# Single-Residue Variants of a Three-Helix Minibinder Against a Nucleoid-Associated Protein

The target is a nucleoid-associated protein from Bacillota.

Target sequence: MHNLASLLMQMEQIESEVNTRLSSLQDRIVQGNSNDGLVNVSGDIWFNIKDITIDREKLAAKPFDLATLETLIAEAVNDAIKKARDLLRTEIGGVFGGKIPPEFAGFFGRSGANSE

Starting binder sequence: DLESFIEKLRSLRERASSRGDSELARFLRVAIFFLQIIYFLNDGDEELVEELFEILLEIYEAFQ

Every structure here was modelled, and whether a change strengthened, weakened or preserved binding was likewise judged by computation, not measured.

Variant 1. The first change was V30R, on helix 2 of the binder. Val30 packed against the target's Met11 and Glu12. Note on V30R: it was predicted to weaken affinity for the target by a large margin, so the starting design remained the current lead. The model did not place Arg30 reliably, so no new contacts can be read. The two acidic target residues nearby, Glu12 and Glu15, might seem to invite an arginine, but a long, charged side chain probably suited this spot less well than a compact hydrophobic one.

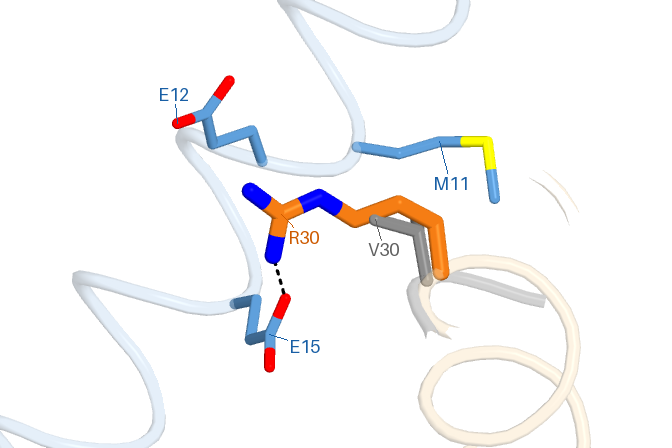
Close-up of V30R, with the old side chain in gray, the new one in orange and the target's Met11, Glu12 and Glu15 in blue. Only one of the repeated predictions is pictured each time, with dashes for its possible hydrogen bonds; the text goes by what most predictions agree on, which may be fewer bonds.

Variant 2. The next change was D43W, in the loop between helices 2 and 3. Asp43 formed a salt bridge with the target's Arg89. With D43W introduced into the binder, binding to the target was predicted to weaken plainly, and the change was not kept. The position of Trp43 was too uncertain to interpret. The likely cost was the negative charge, since tryptophan is neutral and cannot form a salt bridge with Arg89.

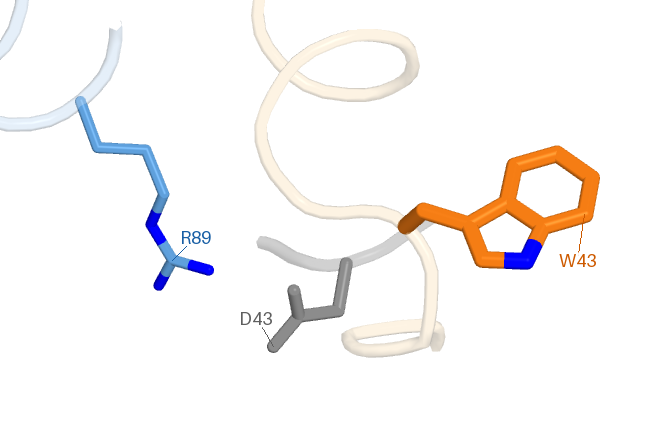
Close-up of D43W beside the target's Arg89.

Variant 3. This change was L57S, on helix 3. Leu57 made no steady contact with the target. Quick pass on L57S: it seemed to help, with much stronger binding predicted, and the variant became the current lead. Ser57 made no steady contact either. Elsewhere in the binder, Val30 now reached the target's Glu15, Phe34 reached Phe104 and Ala62 reached Leu4, while Tyr60 lost Leu4 and Phe63 lost Asn3. These scattered shifts do not clearly explain so large a gain. One possibility is that a polar side chain simply suits a position that does not face the target.

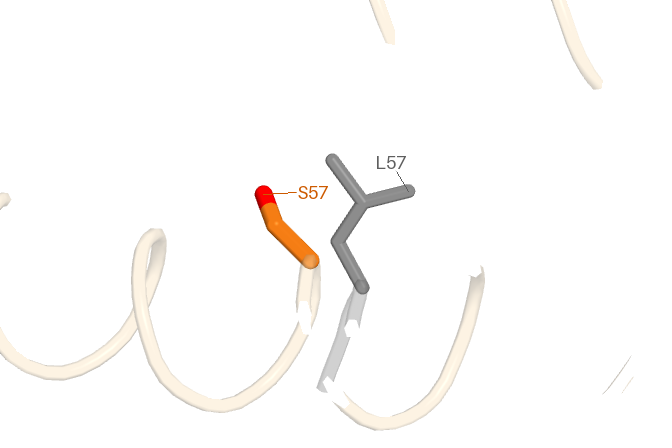
Close-up of L57S, where no target residue is close enough to be drawn.

Variant 4. Built on the L57S lead, this variant carried E51A on helix 3. Glu51 packed against the target's Phe107. The interaction made by the E51A variant was predicted to be far weaker than that of the current lead, which stayed in place. No dependable placement emerged for Ala51. Alanine is shorter and uncharged, so it probably could not replace what the longer glutamate offered beside Phe107.

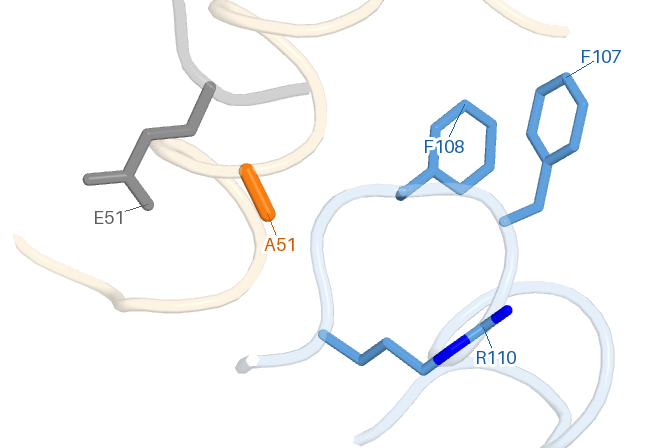
Close-up of E51A with the target's Phe107, Phe108 and Arg110.

Variant 5. The change V30N returned to helix 2. In the current lead, Val30 packed against the target's Met11 and Glu15. Note on V30N: its predicted affinity for the target was much weaker, and valine was retained. The model gave no trustworthy position for Asn30. Asparagine is close to valine in size but polar, which suggests that hydrophobic character matters here as well as bulk.

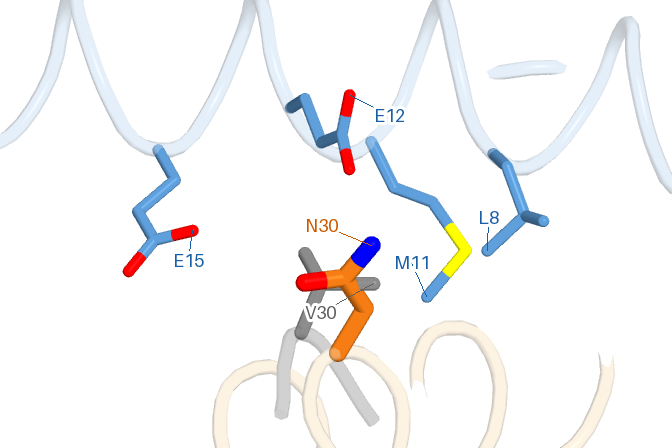
Close-up of V30N with the target's Leu8, Met11, Glu12 and Glu15.

Variant 6. The change L52M exchanged one hydrophobic residue for another on helix 3. Leu52 packed against the target's Phe104 and Phe107. With L52M introduced, binding to the target was predicted to weaken severely, so Leu52 stayed. Met52 kept both phenylalanine contacts, and the only listed loss was between the binder's Val30 and the target's Glu15. The contacts do not account for a drop of this size.

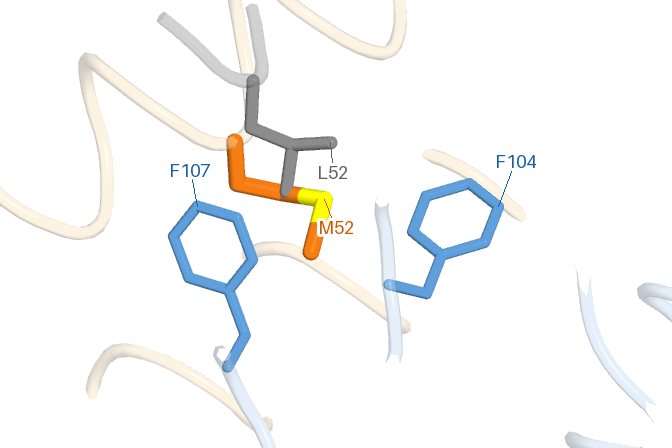
Close-up of L52M with the target's Phe104 and Phe107.

Variant 7. The change F63I lay near the end of helix 3. Phe63 packed against the target's Leu4. Quick pass on F63I: it seemed to hurt, with plainly weaker binding predicted, and the current lead was unchanged. Ile63 still touched Leu4 and added Leu8. Val30 of the binder exchanged its contact with Glu15 for ones with Leu8 and Glu12. Counting contacts would not have foretold the loss; the smaller, non-aromatic side chain may simply have filled the space less well.

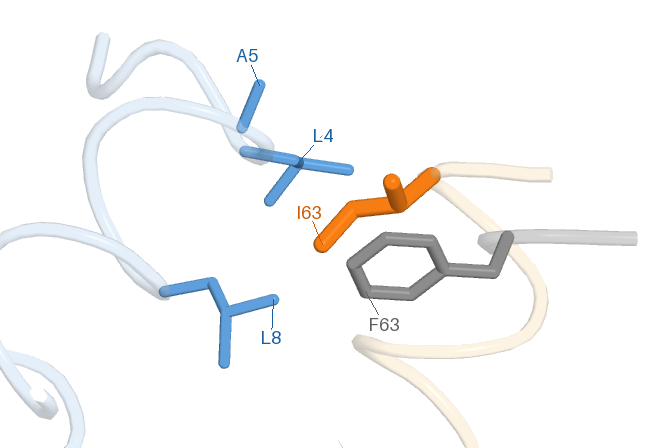
Close-up of F63I with the target's Leu4, Ala5 and Leu8.

Variant 8. The change F33N was on helix 2. Phe33 packed against the target's Glu15 and Val18. The interaction made by the F33N variant was predicted to lose much of the current lead's strength, and the change was discarded. Asn33 could not be positioned with confidence. Asparagine is smaller and polar, so it probably gave up the broad hydrophobic surface that phenylalanine offered Val18.

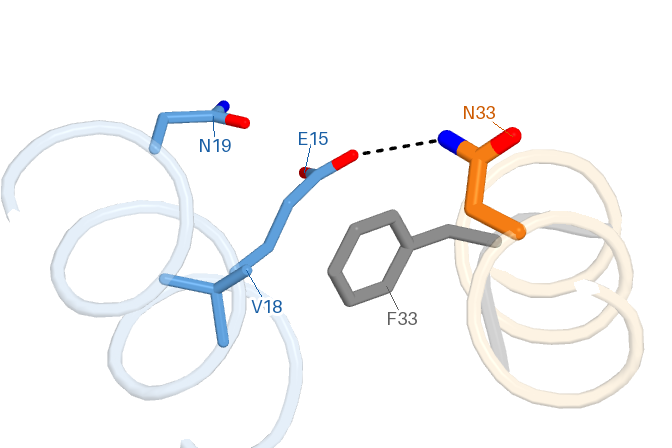
Close-up of F33N with the target's Glu15, Val18 and Asn19.

Variant 9. The change D43Y revisited the loop. In the current lead, Asp43 formed salt bridges with the target's Arg85 and Arg89. Note on D43Y: it was predicted to weaken affinity for the target greatly, and aspartate was kept. Tyr43 made only marginal contact with Arg85, and the binder settled into a different pose. Ile38 lost the target's Phe107 and Phe108, and Leu48 lost Phe107, while Phe27, Phe34 and Leu41 gained contacts elsewhere. As with tryptophan, the missing negative charge is the likeliest reason.

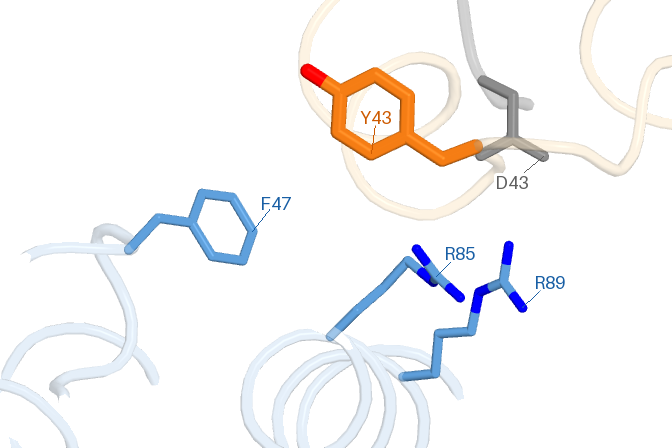
Close-up of D43Y with the target's Phe47, Arg85 and Arg89.

Variant 10. The change L52R put a charged residue on helix 3, where Leu52 packed against the target's Phe104 and Phe107. With L52R introduced, binding to the target was predicted to weaken plainly, and leucine remained. Arg52 hydrogen-bonded to the backbone of Phe107 and Gly109 and still packed against Phe107, but its own contact with Phe104 was gone. The binder's Phe34 also lost Phe104, and Leu48 and Glu51 both lost Phe107. The new polar contacts probably did not repay the hydrophobic packing given up, even with some new contacts made by Glu23 and Phe33.

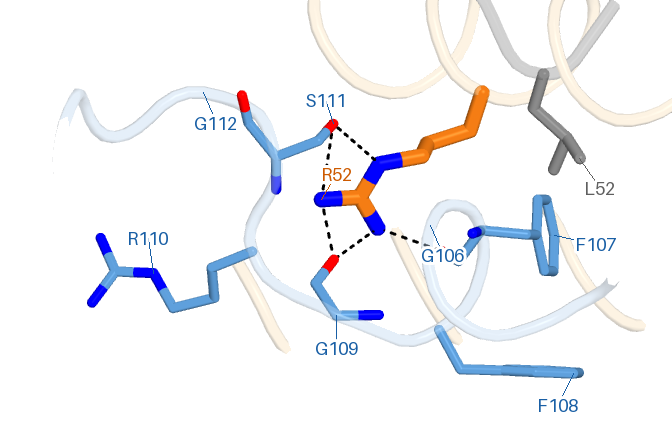
Close-up of L52R with the target's loop from Gly106 to Gly112.

Variant 11. The change R26H was on helix 2. Arg26 packed against the target's Leu8 and formed a salt bridge with Glu12. Quick pass on R26H: it seemed to hurt badly, with far weaker binding predicted, so the arginine stayed. His26 had no well-defined placement. Histidine is shorter and often uncharged near neutral pH, so it was probably a poorer partner for Glu12.

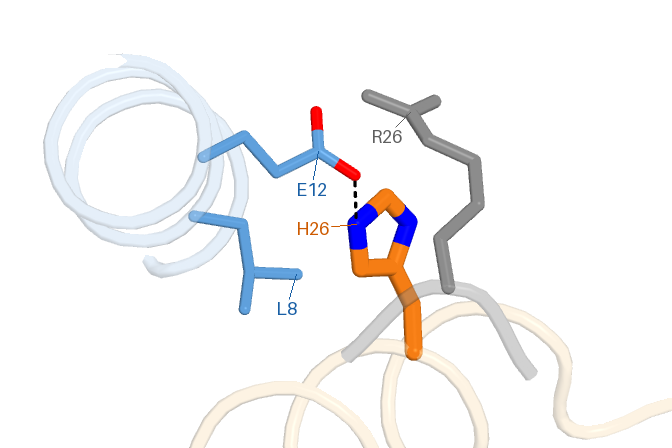
Close-up of R26H with the target's Leu8 and Glu12.

Variant 12. The change V30Y tested an aromatic residue where Val30 packed against the target's Met11 and Glu15. The interaction made by the V30Y variant was predicted to be much weaker than the current lead's, and valine was kept again. Tyr30 touched more of the target, adding Leu8 and Glu12. Other parts of the binder lost ground, however: Arg29 lost its salt bridge with Glu12, Phe34 lost Phe108 and Ala62 lost Leu4. Tyrosine's bulk may have disturbed these neighbouring contacts.

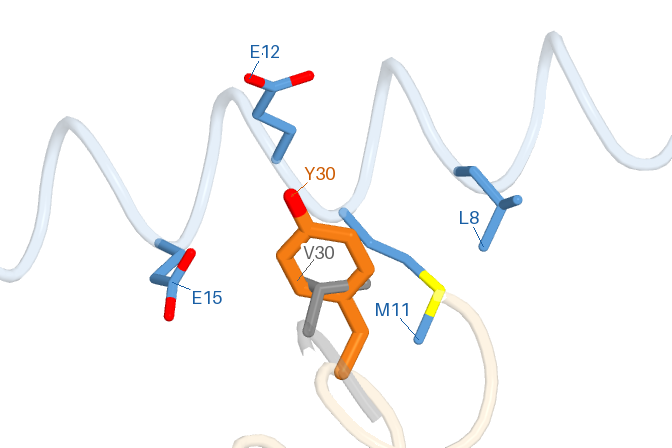
Close-up of V30Y with the target's Leu8, Met11, Glu12 and Glu15.

Variant 13. The change L41F was near the end of helix 2. Leu41 packed against the target's Arg89, Ile92 and Phe108. Note on L41F: it was predicted to leave affinity for the target about as it was, and the current lead stood. Phe41 kept Arg89 and Phe108 but exchanged Ile92 for Gly93. The binder's Phe34 lost Phe108 and Ile59 lost Phe104. Both side chains are hydrophobic, which may be why the swap was tolerated.

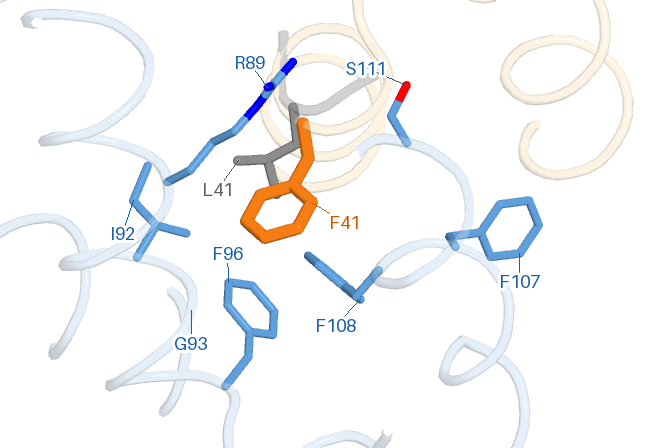
Close-up of L41F with surrounding target residues, including Arg89, Ile92, Gly93 and Phe108.

Variant 14. The change N42R was at the end of helix 2, where Asn42 made only slight contact with the target's Phe107. With N42R introduced, binding to the target was predicted to weaken sharply, and the change was not carried forward. Arg42 came only marginally near Arg89, and the modelled pose moved. Ile38 lost Phe107 and Phe108, and Phe34 lost Phe108. Placing a positive charge near the target's own arginine was probably unfavourable.

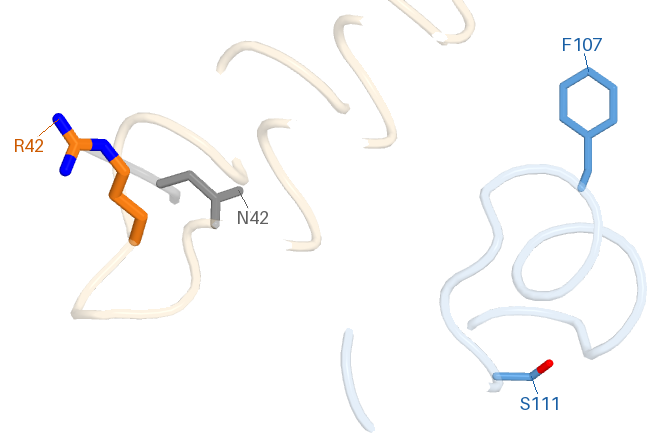
Close-up of N42R with the target's Phe107 and Ser111.

Variant 15. The change I37M was on helix 2. Ile37 packed against the target's Ile92 and Phe96. Quick pass on I37M: it seemed binding-neutral by prediction, and the current lead kept its isoleucine. Met37 held both contacts, and the only listed loss was between the binder's Phe34 and the target's Phe108. One hydrophobic side chain probably stood in adequately for the other.

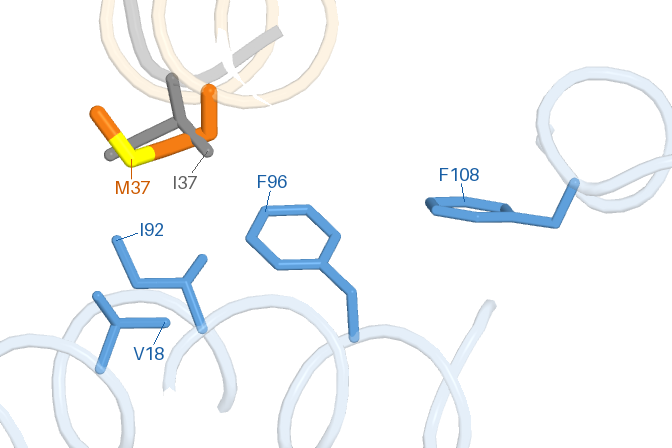
Close-up of I37M with the target's Val18, Ile92, Phe96 and Phe108.

Variant 16. The change L48G was on helix 3, where Leu48 packed against the target's Phe107. The interaction made by the L48G variant was predicted to lose a great deal of strength against the current lead, and leucine stayed. Gly48 made only faint contact with Ile100, and the binder shifted on the target. Phe34 lost Phe104, Ile55 lost Phe107 and Ile59 lost Leu7. Glycine has no side chain to pack against Phe107, and it also tends to loosen helices.

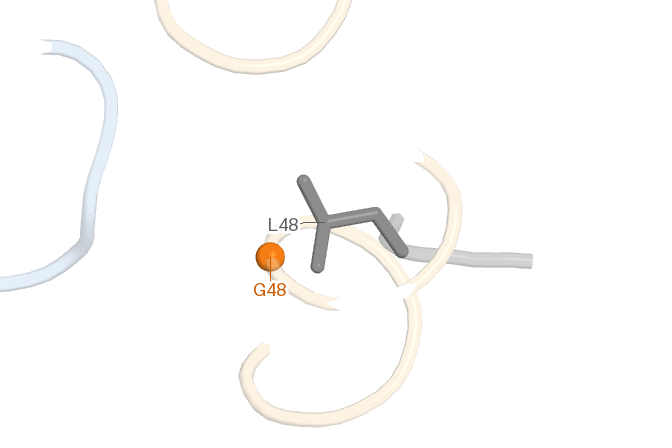
Close-up of L48G, with the old binder laid onto the new pose and no target residue close enough to be drawn.

Variant 17. The change I38A was on helix 2. Ile38 packed against the target's Phe107 and Phe108. Note on I38A: it was predicted to improve affinity for the target plainly, and it joined L57S in the current lead. Ala38 kept Phe108 but gave up Phe107, while the neighbouring Ile37 gained Phe108. A smaller side chain may have let the surroundings pack better.

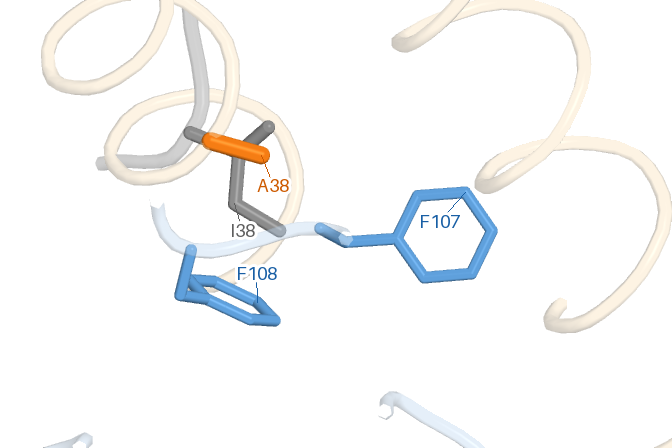
Close-up of I38A with the target's Phe107 and Phe108.

The best design overall was therefore the starting binder with L57S and I38A, predicted to bind far more strongly than the start.

Final binder sequence: DLESFIEKLRSLRERASSRGDSELARFLRVAIFFLQIAYFLNDGDEELVEELFEILSEIYEAFQ

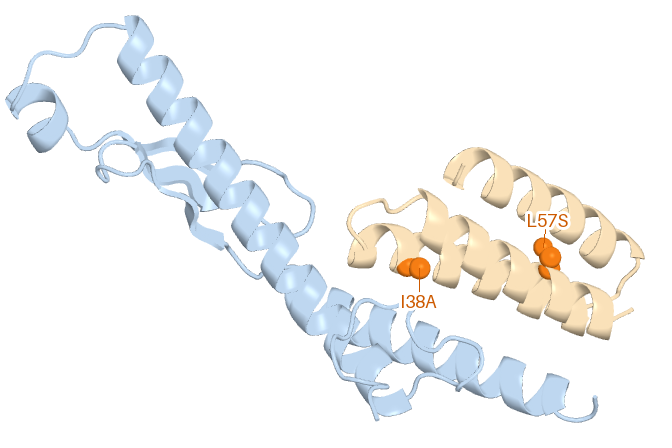
The whole final complex, with the target in pale blue, the binder in pale orange and the changed side chains, Ser57 and Ala38, as orange spheres.

What this target wants from a binder, as far as the predictions show, is a hydrophobic face framed by well-placed charges. On helix 2, they favor a compact hydrophobic residue at position 30, where arginine, asparagine and tyrosine all fared much worse, and phenylalanine rather than asparagine at 33. Positions 37 and 41 also face hydrophobic target residues but seem more forgiving: methionine and phenylalanine, respectively, were roughly neutral there. At 38, alanine was favored over isoleucine, so more bulk is not always better.

On helix 3, leucine was favored at 48 and 52, facing the target's phenylalanines, and phenylalanine at 63, near Leu4. Position 52 was strict even toward methionine, for reasons the contacts leave open. Charge matters at the edges: the predictions favor arginine at 26, opposite Glu12; aspartate at 43, opposite Arg85 and Arg89; and glutamate at 51, beside Phe107. They advise against adding positive charge at 42, near Arg89. Serine at 57, away from the target, was strongly favored, a reminder that positions outside the interface can matter too, though why it helped remains uncertain.